Editing a minibinder against a lipocalin-like protein

The target is a lipocalin-like domain-containing protein from Puia.

Target sequence: MLVICIAISCSKNNGNGNNNNNADSALIKTNLIVLSAWKYDTSGLDTNNSFTITQGGDTTVVPPCERDDSWTFASNNTGTVNTGTKHCTVGEAQTSSFTWSLSTDTKTLKASFNPVLQSGVTILKLDSTHFWVYRDSTYLGVNYRYIVELKH

Starting minibinder: QISERRMRRYAQRILSRMPGSDPERVERLIELFEKIFGSDNTAAAREELRKMNKDDKFIIIILAIMFSD

Nothing here has been measured: every structure and every effect on binding is a model's prediction.

What does S68Q/D69V do at the binder's tail? Predicted affinity is about the same, so the starting design remains the parent sequence. Gln68 keeps the backbone hydrogen bond to target Arg135 and trades a bond to target Ser137 for one to the neighboring Thr138 backbone. Binder position 69 only grazes the target either way.

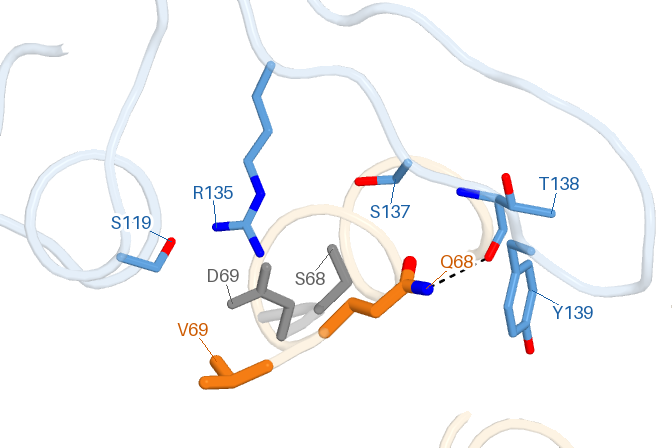
S68Q/D69V near target Ser119, Arg135, Ser137 and Thr138, with old side chains gray, new ones orange and target residues blue. In every panel, a dashed line is a polar contact in that particular model; the discussion ignores those that don't recur across predictions.

How does M18Y/L49H fare? It is about level by the score and is not kept. Where the binder's loop residue Met18 hardly reached the target, Tyr18 hydrogen-bonds to the target backbone from Thr59 to Val62. In helix 3, His49 retains leucine's contact with target Leu140 and bonds to target Tyr139. Binder Ala45 and Arg46 give up interactions with that leucine, perhaps offsetting the gains.

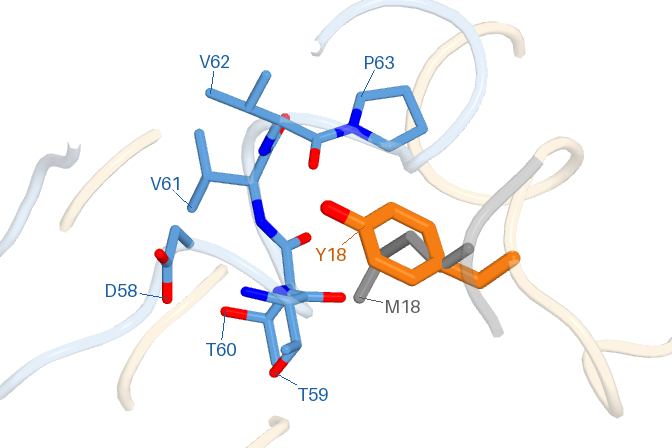
M18Y beside the target stretch from Asp58 to Pro63.

What follows from Y10I/R17K in helix 1? Predicted affinity hardly moves, and the parent sequence stands. Ile10 loses tyrosine's hydrogen bond to target Asn114. Lys17 stays against target Pro63, exchanging arginine's contact with target Cys88 for a salt bridge to target Glu66.

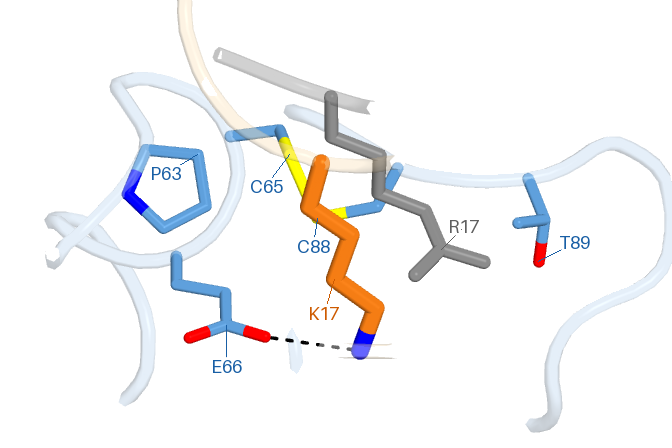
R17K with target Pro63, Glu66 and Cys88.

What happens with R5A/L49H? Predicted affinity increases, and both edits enter the parent sequence. His49 again adds a hydrogen bond and packing at target Tyr139, which binder Ile60 and Ile61 now also touch. Position 5, in helix 1, has no lasting contact before or after. A polar ring plausibly suits the target's tyrosine, but this round cannot separate the two edits.

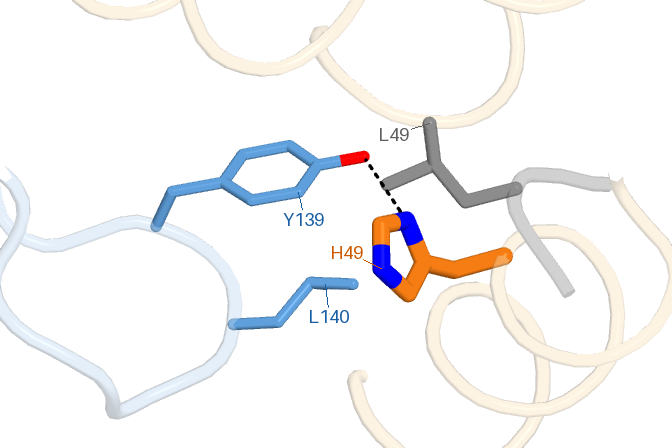
L49H with target Tyr139 and Leu140.

Where does I36L/S68Y lead? Predicted affinity is far lower, and the pair is dropped. In the parent sequence, Ile36 of helix 2 rests on target Tyr139, and the Ser68 backbone bonds to target Arg135. The variant cannot be placed reliably on the target, so no new contacts are available to explain the loss.

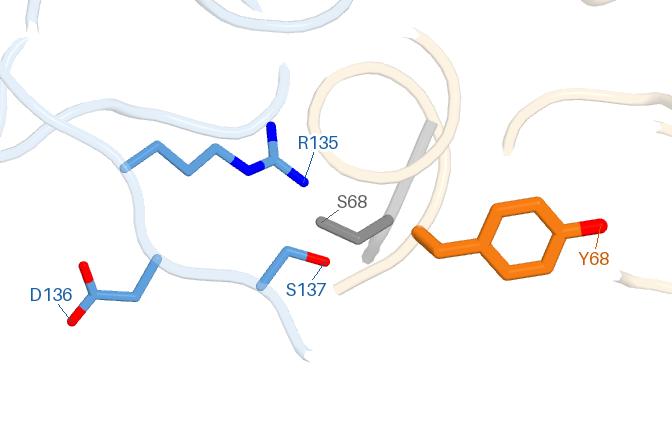
S68Y near target Arg135, Asp136 and Ser137.

How does M18Y/H49F compare? It is inferior by the score and is set aside. The parent sequence has Met18 against target Val61 and His49 bonded to target Tyr139. Phenylalanine cannot make that hydrogen bond, which may matter, although the variant's modelled placement is too uncertain to tell.

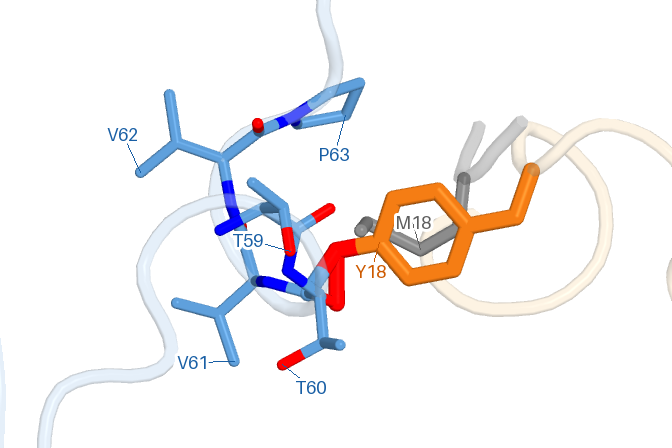
M18Y near the target segment from Thr59 to Pro63.

What comes of F37V/T42P, in helices 2 and 3? Predicted affinity increases greatly, making this the parent sequence. Neither position holds a steady target contact before or after. Elsewhere, binder Ile14 reaches target Cys5 and binder Asp55 bonds to target Thr60, while some other contacts lapse. These changes do not readily explain so large a gain; the edits may act through the binder's own fold.

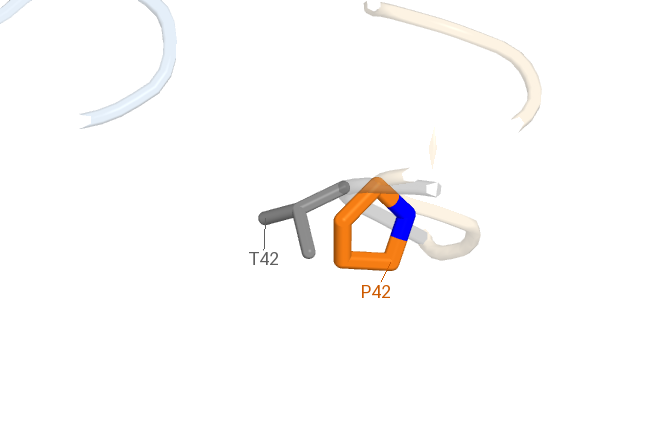
T42P, with no target residue near enough to be drawn.

What is the effect of R17W/F67V? Predicted affinity decreases, and neither edit is kept. Trp17 lies against target Pro63 but lacks arginine's salt bridge to target Glu66 and contact with target Cys88. In helix 4, the smaller Val67 loses phenylalanine's contact with target Val116. The binder also shifts, and either edit could be responsible.

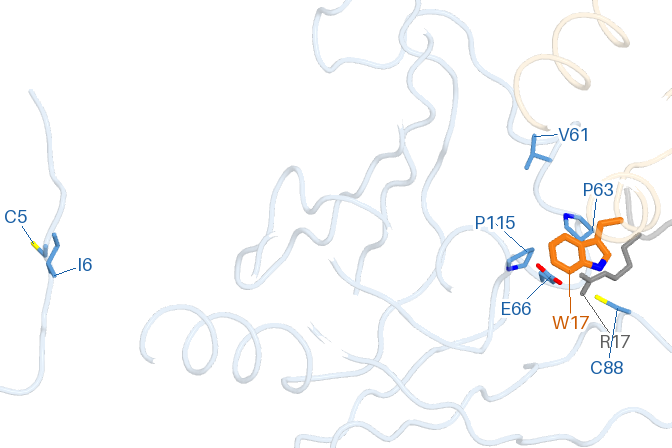
R17W among target Val61, Pro63, Glu66 and Cys88.

And R17L/I61T? This pair is inferior by the score, leaving the parent sequence unchanged. Leu17 touches target Pro63, Cys65 and Cys88 but has no charge to offer Glu66. In helix 4, Thr61 keeps isoleucine's contacts with target Tyr139 and Tyr144 but loses target Leu45, and the binder moves. Lost charge pairing and reduced hydrophobic cover may both contribute.

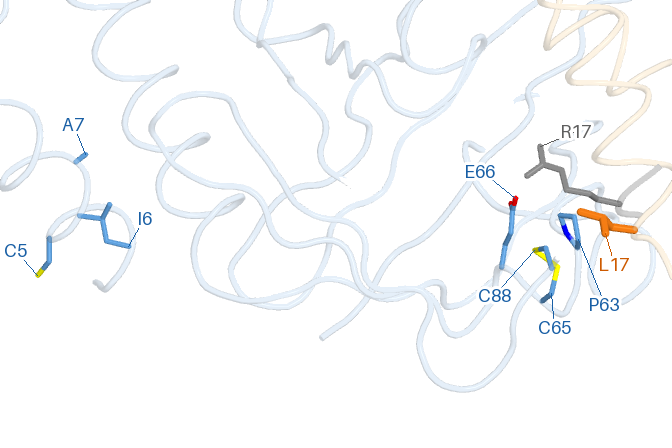
R17L with target Pro63, Cys65, Glu66 and Cys88.

What does M18Y/R46M bring? Predicted affinity is higher, and both edits are carried forward. Met18 touched only target Val61, whereas Tyr18 lies along target Val61 to Pro63 and hydrogen-bonds to the backbone of Thr60 to Val62. In helix 3, Met46 settles against target Leu140, which arginine only brushed. The binder repositions, bringing its Ile2 and Arg6 to target Gln118. Both edits look chemically suitable, but earlier rounds with Tyr18 gave no gain, so any benefit from it seems to depend on context.

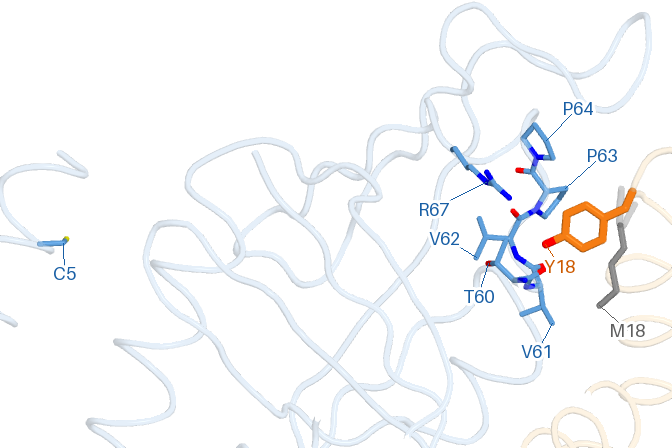
M18Y with target Thr60, Val61, Val62 and Pro63.

How does R17K/I62K turn out? Predicted affinity decreases sharply, and the pair is discarded. Lys17 preserves arginine's contacts, including the salt bridge. In helix 4, Ile62 sat against target Val61 and Tyr146; Lys62 still meets the tyrosine but bonds to the valine's backbone instead. A charge in this hydrophobic patch is the likelier cause, since R17K was tolerated in an earlier pairing.

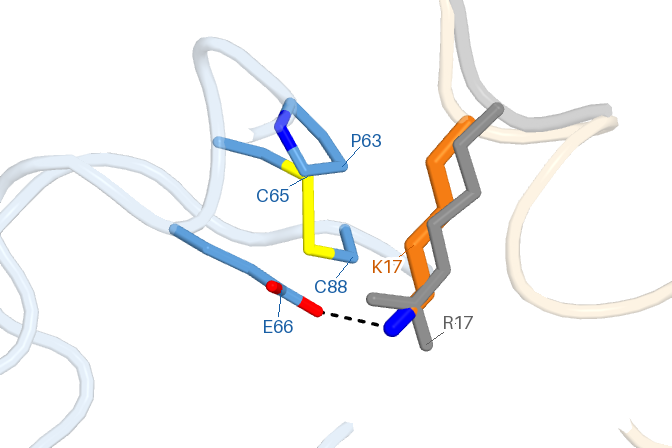
R17K beside target Pro63, Cys65, Glu66 and Cys88.

What about I36F/A45V? The variant is far inferior by the score and is not retained. Ile36 touched target Tyr139 and Leu140, but Phe36 touches only the tyrosine, while Val45 in helix 3 meets the leucine that alanine scarcely reached. The larger side chains may crowd this corner, though the modest contact changes do not establish that.

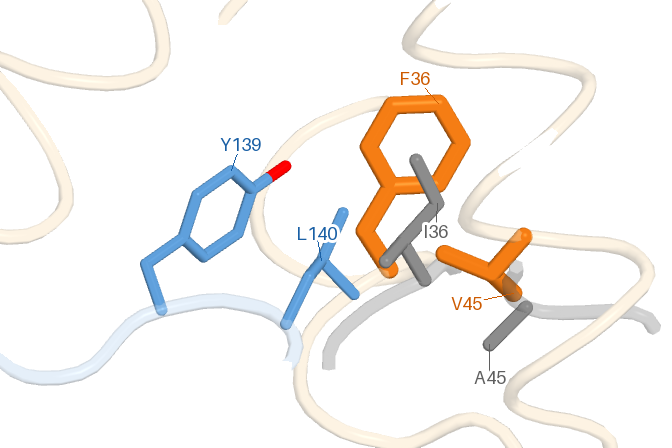
I36F/A45V with target Tyr139 and Leu140.

What results from I14E/K35E? Predicted affinity is much lower, so the parent sequence stays. In helix 1, Glu14 loses isoleucine's contact with target Val61, and the binder shifts. Position 35, in helix 2, has no stable target contact in either form. Glutamate probably makes a poor partner for valine, but the charge reversal at 35 could also matter.

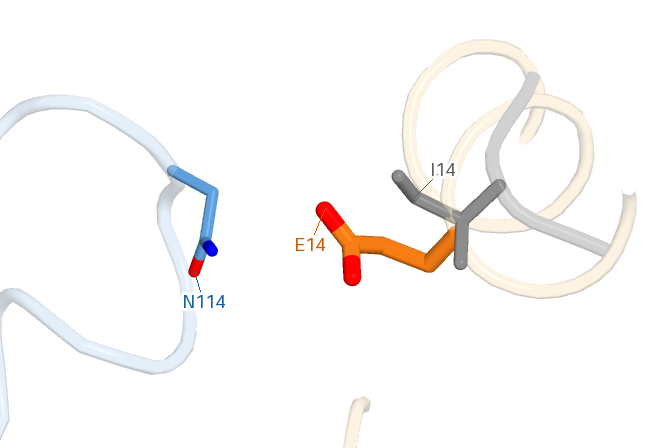
I14E near target Asn114, with the old binder laid onto the new pose.

How does the design respond to Y10F/I65E? Predicted affinity decreases steeply, and both edits are dropped. No dependable arrangement of the complex emerges. In the parent sequence, Tyr10 bonds to target Asn114, and Ile65 of helix 4 nestles against target strand residues including Arg135, Tyr144 and Tyr146. Burying a carboxylate there may be costly, as may removing the tyrosine hydroxyl.

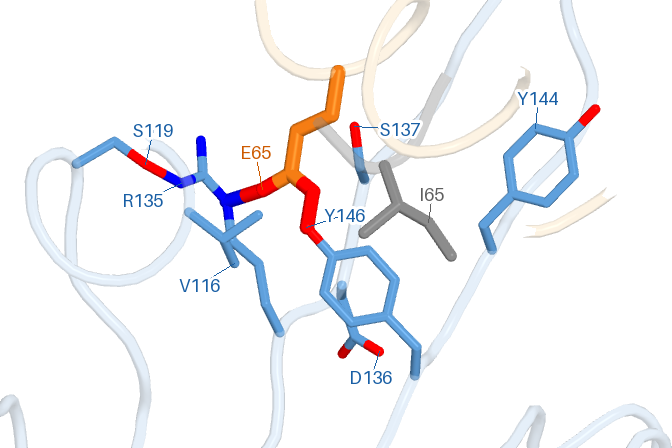
I65E among target Arg135, Asp136, Tyr144 and Tyr146.

What does Y10I/L15A do in helix 1? It is far inferior by the score and is left behind. Ile10 loses tyrosine's contacts with target Asn114, Pro115 and Val116, Ala15 loses leucine's contact with target Val61, and the binder moves. Y10I was tolerated alongside R17K, so either L15A does the damage or Tyr10 matters more now that it packs more broadly.

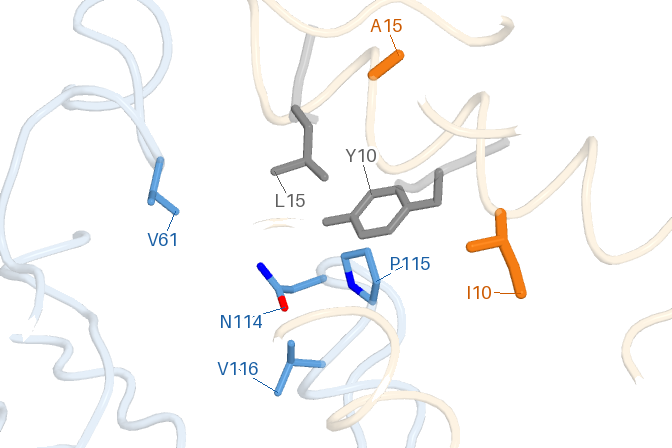
Y10I/L15A with target Val61, Asn114, Pro115 and Val116.

Where does R17H/A64S leave the design? Predicted affinity is lower, and the parent sequence is retained. His17 touches target Cys65 and Cys88 but loses arginine's hold on target Pro63 and Glu66. In helix 4, Ser64 keeps alanine's contacts with target Ser137 and Tyr139, which points tentatively to position 17 and its missing salt bridge.

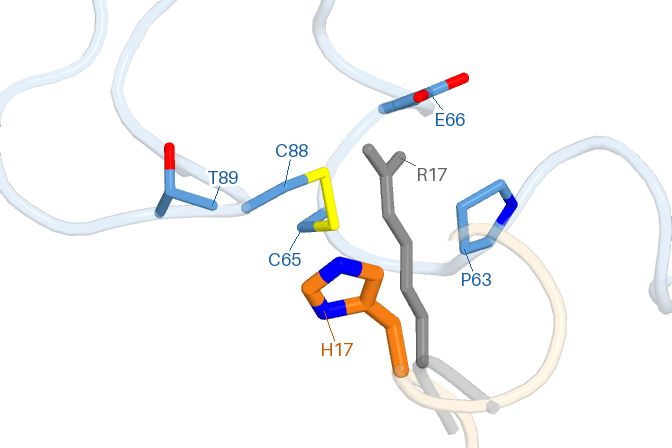
R17H with target Pro63, Cys65, Glu66 and Cys88.

The best design overall carries R5A/M18Y/F37V/T42P/R46M/L49H. Its predicted affinity is far higher than that of the start, and its interface is modelled with moderate confidence.

Final sequence: QISEARMRRYAQRILSRYPGSDPERVERLIELFEKIVGSDNPAAAMEEHRKMNKDDKFIIIILAIMFSD

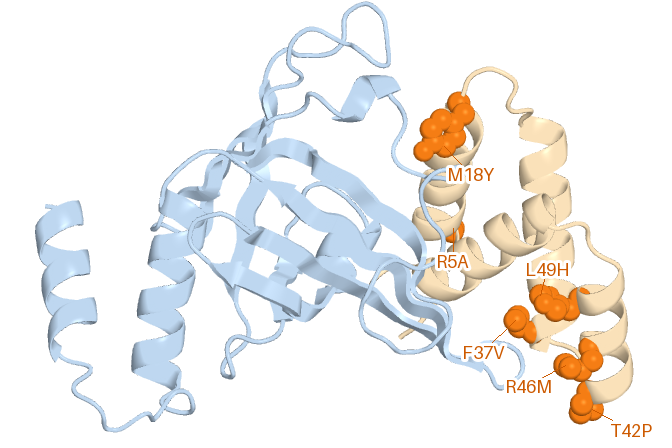
The final complex, with the target pale blue, the binder pale orange and side chains that differ from the start as orange spheres.

Because edits came in pairs, preferences at single positions are inferences. The predictions favor a hydrophobic face on binder helix 4, where Phe58, Ile61, Ile62 and Ile65 together cover target Leu45, Val61, Tyr144 and Tyr146. They also favor nonpolar binder residues at 14 and 15 against target Val61, and tyrosines that both pack and hydrogen-bond: binder Tyr10 at target Asn114, and binder Tyr18 along target Thr60 to Pro63. Around target Tyr139 and Leu140, the preferred binder set is Ile36, Met46 and His49, accompanied by Val37 and Pro42, the pair that brought the largest gain. Binder position 17 appears to want a positive charge for target Glu66.

The predictions argue against charges at binder positions 14, 62 and 65, neutral replacements at 17, added bulk at 36 and 45 together, and trimming 10 and 15 together.